The binder covers a surface of β-strands and adjoining loops on a CD48 antigen-like protein from Cypriniformes. It is a helical minibinder of 65 residues. Nothing here was tested at the bench: all structures and effects on binding are model predictions.

Target: SSGFSAEISVFVQTGDSVQLDIQTQELPEFDDLSWKKNKSENIVKYTSESKKEKRYSSHKDRVDFNNKTFSLTLKNMQKTDSGLYTAVAAAVSDSNIVTYRVSVIDAVETPVLTVNSSGSSDSCTVSFTCRGHDFTLSSTFVYGSCPREEVTSQINTLILFCSMKSIICNHSNPVSWKEDRINITQLCEG

Starting binder: MEEELKKYLKKYGVDNEELYVFLSVLLRYGGRLPKEREKQMKERFSKEEVEAMMKFYKKELKKLQ

This is the structural model for those sequences.
């Protein structure tokens, strides 16, 4: 399972910055060190002799490079910035030092929690549905109990649960967290 | 997982259902804790809750590596 050349996955919210690091103890001697997108697009090249870096025009205003750690910071990330980012050390031959798989994703939409029905005053039965962007989850509160329900599809998760006197629906992905809630007490006072 | 988390946090005097859900979601996605998620955690929970949560999170991440 784990491999020496494995990609490191990183999720970034649209508009945010991300810092990509190199473990310098694994860094061989090099003439040049480059960060490349998708194996071919140069982002920055650092030359050992001059101890200076060149930033390429497509990224130069959104890129910071640390010439001591060789870390790359990408700012104001957009979905089109998603891809593979590889640090390459060049000498007699090229060595791929590290590859990051960067996925730029939007924050989740706020879920909508809806009461479908309320029933017997004796047991306070409330049926409800939570709707997220791509999926729906339904459950029932009865006898003072609120079972936790959840569904996950790819990178999105929807969870229904109780906290204190509220029914809560949480919609999340790797970069964001949104919720909706309803007060149980107001529903069950007959 | 949730029962283990609850037992762990109760040892430190923490019992908060929203904290349990927040942490379970963070662990699902693993890896690095984004600055915005750390900020959300500190804004939403008490200092004691954040400290307990971070201890558990770090312990569980070791198992994923």
């Amino acid at each position: 399972s784990s491999g020496f050349s494995a990609e490191i996955s990183v999720f970034v919210q649209t508009g945010d910055s991300v810092q990509l690091d190199i473990q310098t103890q694994e860094l061989p001697e090099f003439d040049d060190l480059s960060w490349k997108k998708n194996k071919s697009e140069n982002i920055v090249k650092y030359t050992s002799e001059s101890k200076k870096e060149k930033r390429y025009s497509s990224h130069k205003d959104r890129v910071d490079f640390n010439n001591k750690t060789f870390s790359l910071t990408l700012k104001n990330m957009q979905k089109t910035d998603s891809g593979l980012y590889t640090a390459v050390a060049a000498a007699v031959s090229d060595s791929n030092i590290v590859t990051y798989r960067v996925s730029v994703i939007d924050a989740v939409e706020t879920p909508v929690l809806t009461v479908n029905s309320s029933g017997s005053s004796d047991s306070c039965t409330v049926s409800f549905t939570c709707r997220g962007h791509d999926f729906t989850l339904s459950s029932t509160f009865v006898y003072g109990s609120c079972p936790r329900e959840e569904v996950t599809s790819q990178i999105n998760t929807l969870i229904l649960f109780c906290s204190m006197k509220s029914i809560i629906c949480n919609h999340s992905n790797p970069v964001s967290w949104k919720e909706d809630r309803i007060n149980i007490t107001q529903l069950c006072e007959g | 997982m949730e029962e283990e988390l609850k037992k762990y946090l109760k040892k430190y005097g923490v019992d908060n259902e929203e904290l349990y859900v927040f942490l379970s979601v963070l662990l699902r996605y693993g890896g690095r804790l984004p600055k915005e998620r750390e900020k959300q955690m500190k804004e939403r929970f008490s200092k004691e809750e954040v400290e307990a949560m971070m201890k558990f999170y770090k312990k569980e991440l070791k198992k994923l590596q």

Swaps are always made in the binder, on the best design so far, which is also the basis for comparison.

Q: Binder Phe22, in helix 2, rests on target Trp177. Should p.Phe22Leu bind worse?

A: No, predicted binding is about the same, and the starting design stays. Leucine still meets Trp177, so an aromatic ring seems unnecessary here.

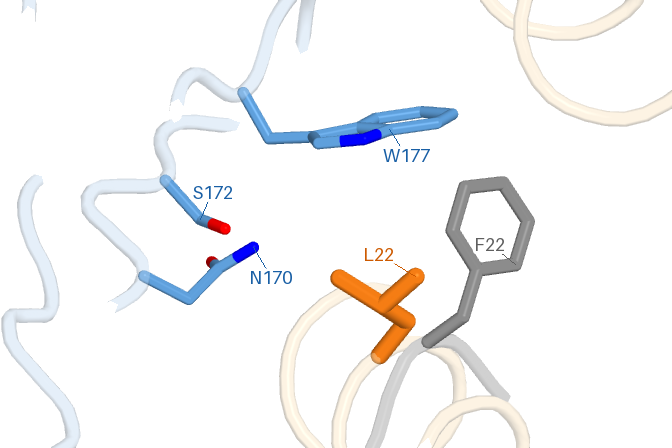
p.Phe22Leu near target Asn170, Ser172 and Trp177, with the old side chain gray, the new one orange and target residues blue. In every panel, a dashed line is a polar contact in that particular model; only those that persist from model to model count as bonds in the text.

Q: Binder Tyr29, in helix 2, lies against target Ile155, Asn173 and Pro174 and hydrogen-bonds to Thr157 and the backbone of Ile155 and Ser172. How would p.Phe22Leu + p.Tyr29Leu compare?

A: Predicted affinity is comparable, and neither swap is kept. Leu29 loses the hydrogen bonds but retains the packing, which may matter more.

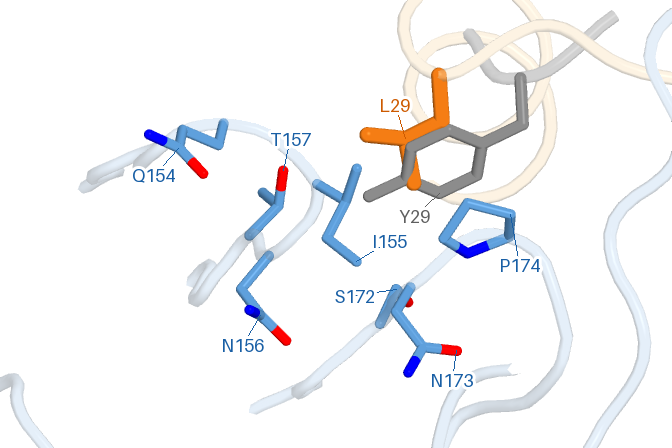
p.Tyr29Leu near target Ile155, Thr157, Ser172, Asn173 and Pro174.

Q: Binder Arg37, in helix 3, hydrogen-bonds to the backbone of target Asn173. How would p.Arg37Leu change the interaction?

A: It is expected to change little and is set aside. Leucine settles against target Val175, Ser176 and Trp177, perhaps offsetting the lost bond.

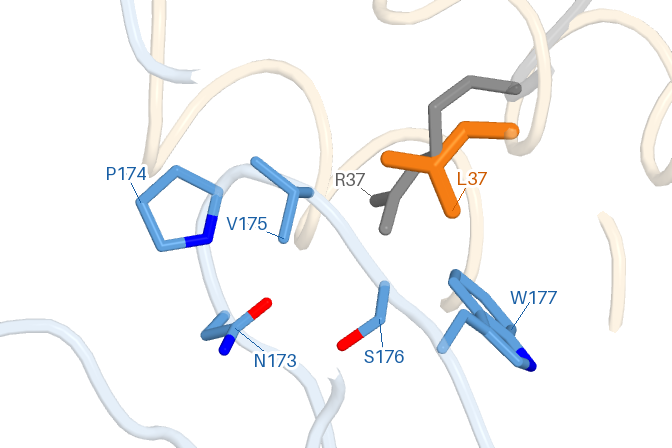
p.Arg37Leu beside target Asn173 through Trp177.

Q: Binder Glu18, in helix 2, touches target Phe161 and Ile168 and forms a salt bridge with Arg181, close to the like-charged Glu179. After p.Glu18Leu, does binding go down?

A: Yes, predicted binding falls, so glutamate stays. The variant has no reliable modelled placement on the target. Losing the salt bridge is a plausible cause.

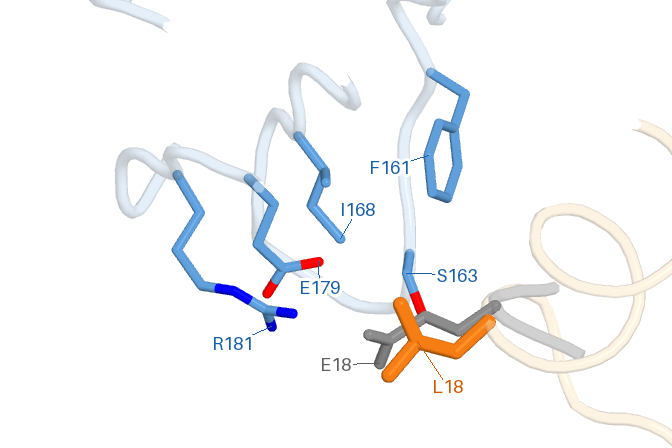
p.Glu18Leu, overlaid on the earlier design's pose, near target Phe161, Ile168, Glu179 and Arg181.

Q: Binder Glu36, in helix 3, makes no lasting target contact. Should p.Glu36Ser bind worse?

A: No, it is predicted to bind far better and becomes the best design so far. Serine nestles against target Gln13, hydrogen-bonding to it and to the Val175 backbone. Binder Pro34 now meets target Phe11 and Val175, and binder Glu18 bonds to target Ser163. A small polar side chain probably lets this region sit closer.

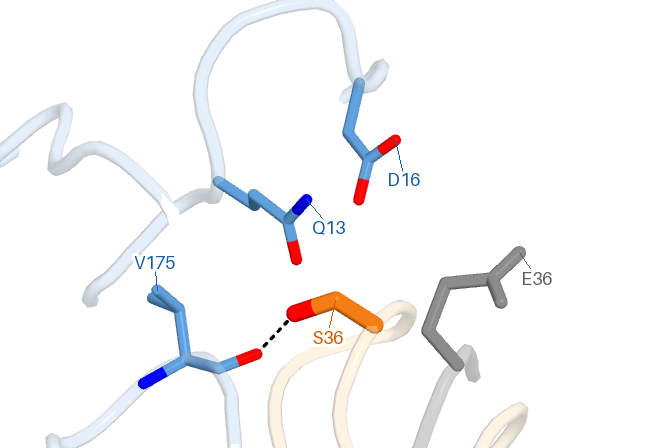
p.Glu36Ser near target Gln13, Asp16 and Val175.

Q: Binder loop residue Arg32 hydrogen-bonds to the backbone of target Gln19. Binder Arg37 now lies along target Pro174 through Trp177, bonding to the Asn173 and Ser176 backbone. How would p.Arg32Tyr + p.Arg37Gln compare?

A: Computed affinity is roughly unchanged, and both arginines stay. Tyr32 trades its bond for contact with target Tyr100. Gln37 keeps the backbone bonds and adds another to Pro174, but leaves Trp177. Neither positive charge appears essential.

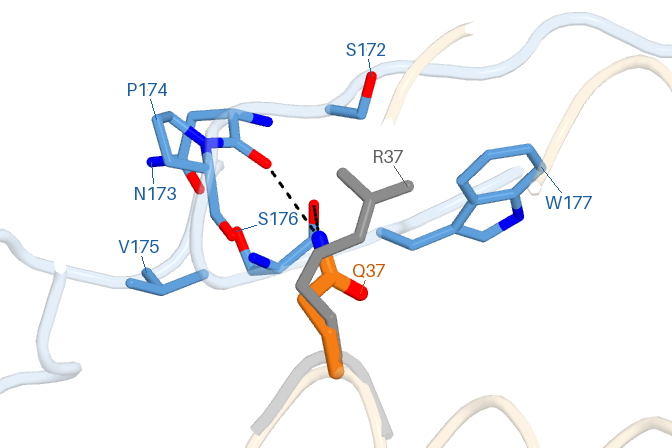
p.Arg37Gln beside target Ser172 through Trp177.

Q: Binder Tyr29 rests on target Ile155, Asn173 and Pro174, bonding to the Ile155 backbone, while binder loop residue Pro34 touches target Phe11 and Val175. What would p.Tyr29Trp + p.Pro34Ala do?

A: The modelled interaction is about as strong, and the pair is not adopted. Trp29 covers the same patch plus Ser172 without the hydrogen bond, again suggesting that packing suffices. Ala34 retains only Val175.

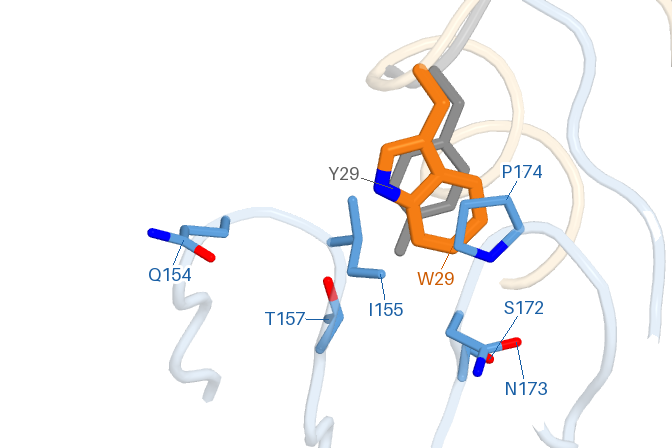
p.Tyr29Trp near target Ile155, Ser172, Asn173 and Pro174.

Q: Binder Arg32 bonds to the target's Gln19 backbone, and binder Ser36 to target Gln13 and the Val175 backbone. After p.Arg32Tyr + p.Ser36Asn, does binding go down?

A: Yes, predicted binding drops sharply, and the variant is discarded. Tyr32 finds no stable partner, Asn36 only grazes Gln13 and Val175, and the Pro34 contacts and the Glu18 bond to Ser163 disappear. Since Tyr32 was tolerated in another pairing, the bulkier Asn36 is the likelier cause, though it is not tested alone.

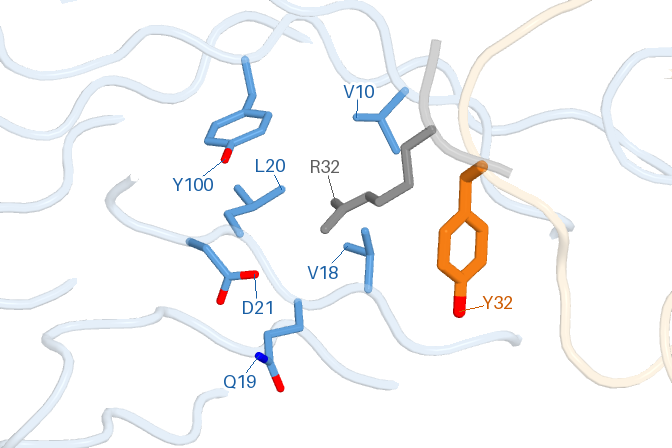
p.Arg32Tyr near target Val10, Gln19, Asp21 and Tyr100.

Q: Binder Glu17 leans on target Phe161 from helix 2, and binder Arg32 bonds to the target's Gln19 backbone. Should p.Glu17Asn + p.Arg32Ile bind worse?

A: No, it is expected to bind about equally, and neither swap is retained. Asn17 hydrogen-bonds to the backbone of target Cys162, while Ile32 merely brushes Ile8, Val10 and Tyr100. The Gln19 bond looks dispensable.

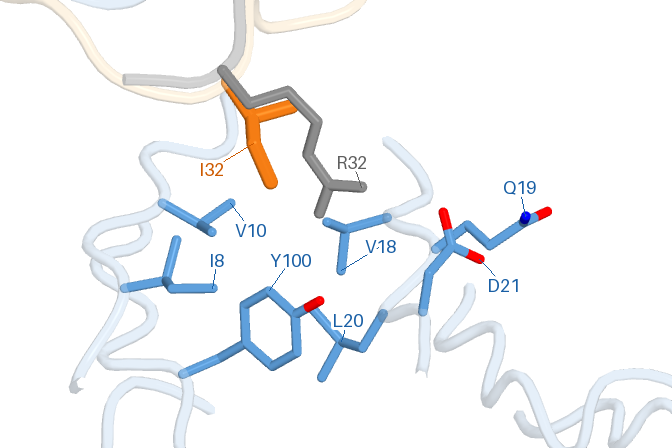
p.Arg32Ile near target Ile8, Val10, Gln19 and Tyr100.

Q: Binder Arg44, in helix 3, forms a salt bridge with target Glu179 but sits near the positive Arg181. How would p.Arg44His compare?

A: Predicted affinity is similar, so arginine stays. Histidine rests on target Trp177 instead. Giving up an attraction and a repulsion together may roughly balance out.

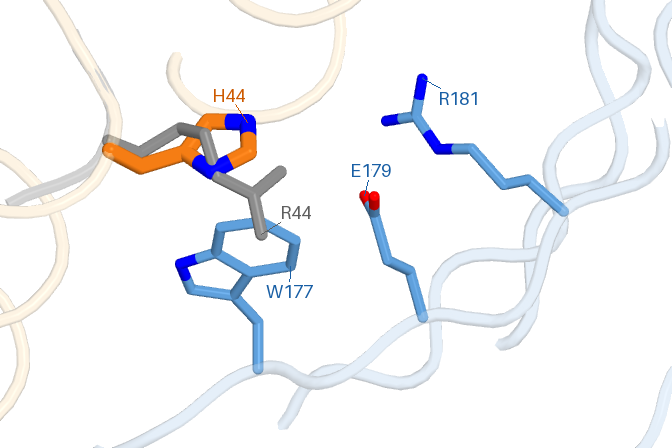
p.Arg44His near target Trp177, Glu179 and Arg181.

Q: Binder Phe22 touches target Trp177, and binder Arg37 runs along target Pro174 through Trp177 with bonds to nearby backbone. How would p.Phe22Leu + p.Arg37Ile change the interaction?

A: It is predicted to strengthen it, and both swaps are carried forward. Leu22 keeps Trp177, Ile37 covers the same stretch without hydrogen bonds, and binder Met41 gains contact with Trp177. Compact nonpolar side chains may fit this largely hydrophobic patch better, but the credit belongs to the pair.

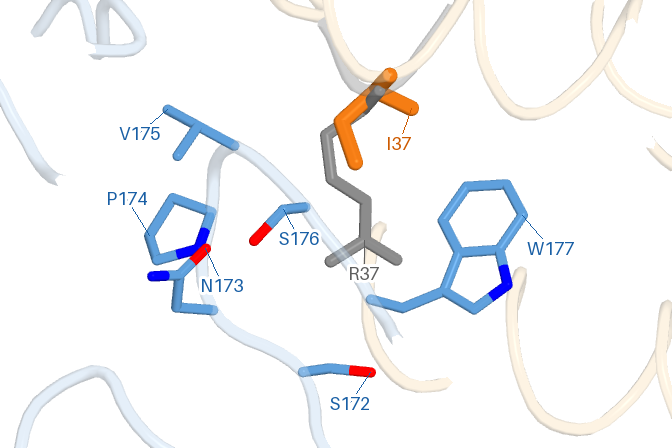
p.Arg37Ile beside target Ser172 through Trp177.

Q: Binder Ile37 sits against target Pro174 through Trp177. After p.Ile37Leu, does binding go down?

A: Yes, it falls in the prediction, and isoleucine stays. Leucine touches the same residues, so the contacts do not explain the loss. Isoleucine's branch nearer the backbone may fit more snugly.

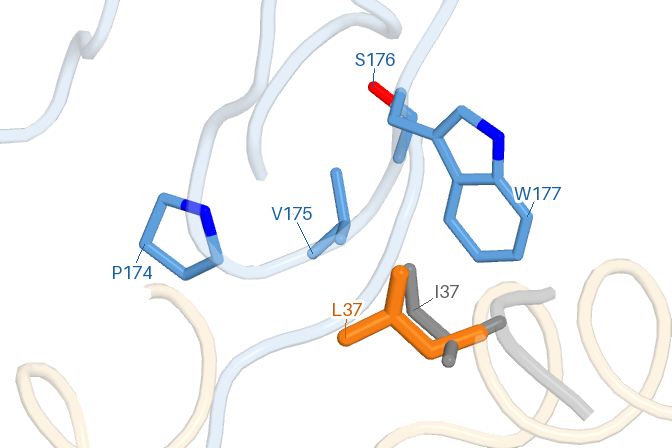
p.Ile37Leu beside target Pro174, Val175, Ser176 and Trp177.

Q: Binder Leu5, in helix 1, and Leu64, in helix 4, have no persistent target contacts. Should p.Leu5Met + p.Leu64Lys bind worse?

A: No, it is predicted to bind better and becomes the best design so far. Neither new residue engages the target, and binder Glu17 loses touch with target Phe161. The contacts leave the gain unexplained; an effect on the binder's own fold is possible.

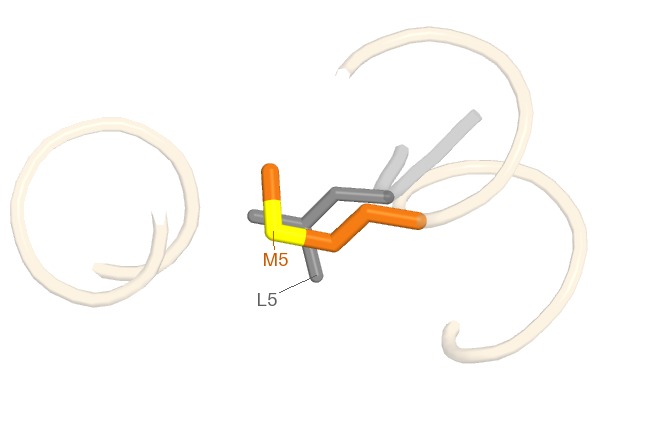
p.Leu5Met, with no target residue close enough to draw.

Q: Binder Tyr29 packs against target Ile155, Asn173 and Pro174, bonding to Thr157 and the Ile155 and Ser172 backbone. Binder Ile37 covers target Pro174 through Trp177. How would p.Tyr29Phe + p.Ile37His compare?

A: Predicted affinity is lower, and the pair is dropped. Phe29 loses the hydrogen bonds and Ile155. His37 bonds to the backbone from Asn173 through Ser176 but leaves Trp177, and binder Pro34 loses target Val175. Earlier tolerance at position 29 points toward His37, though either swap could contribute.

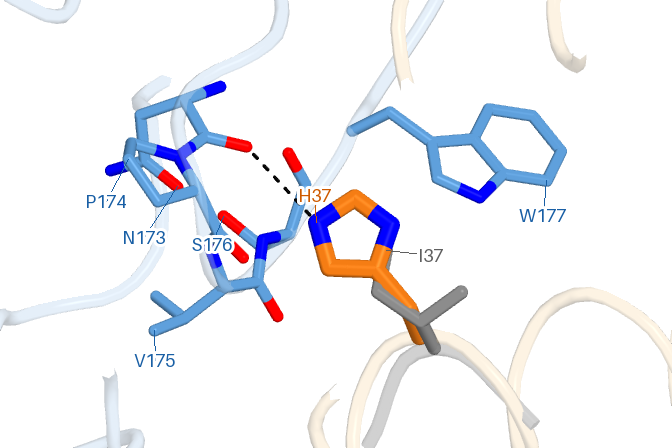
p.Ile37His beside target Asn173 through Trp177.

Q: Binder Glu18 touches target Phe161 and Ile168, bonds to Ser163 and pairs with Arg181. Binder Met41, in helix 3, rests on target Trp177. What would p.Glu18Leu + p.Met41Gln do?

A: It would weaken the modelled interaction, so neither swap is kept. Gln41 still meets Trp177, but Leu18 retains only Phe161, and binder Tyr29 loses its bonds to Thr157 and Ser172. As with p.Glu18Leu alone, the missing acidic group is a likely reason.

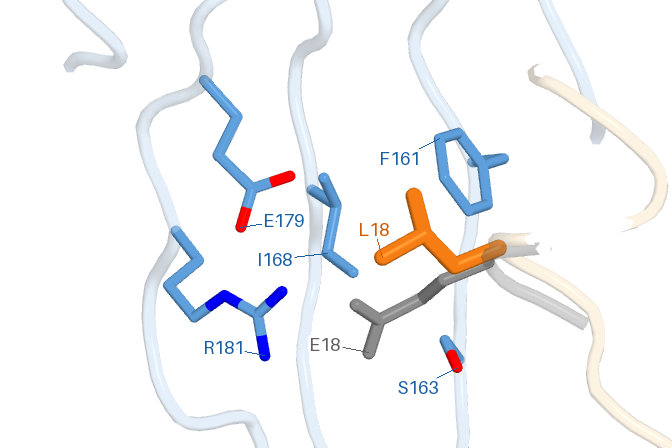
p.Glu18Leu near target Phe161, Ser163, Ile168, Glu179 and Arg181.

The best design overall carries p.Leu5Met + p.Phe22Leu + p.Glu36Ser + p.Arg37Ile + p.Leu64Lys. It is predicted to bind far better than the start, with a confidently modelled interface.

Final binder: MEEEMKKYLKKYGVDNEELYVLLSVLLRYGGRLPKSIEKQMKERFSKEEVEAMMKFYKKELKKKQ

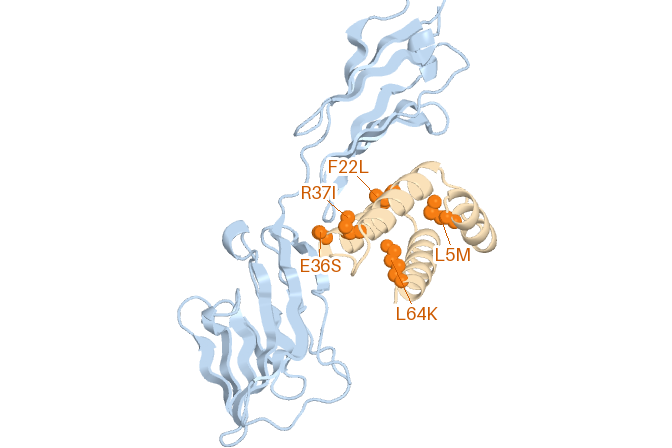
The final complex, with the target pale blue, the binder pale orange and side chains that differ from the start as orange spheres.

For this target, the predictions favor a small polar serine at binder position 36, facing target Gln13 and Val175, and isoleucine at 37, along target Pro174 through Trp177. They favor glutamate at 18, within reach of target Arg181 and Ser163. Nonpolar side chains at binder positions 22 and 41 accompany these around target Trp177, and position 29 accepts leucine, tyrosine or tryptophan against target Ile155, Asn173 and Pro174. Binder positions 32 and 44 appear more forgiving.

The predictions argue against leucine at 18, leucine in place of Ile37, and the longer glutamate at 36. Asparagine at 36 and histidine at 37 are also suspect, though each appears only alongside another swap.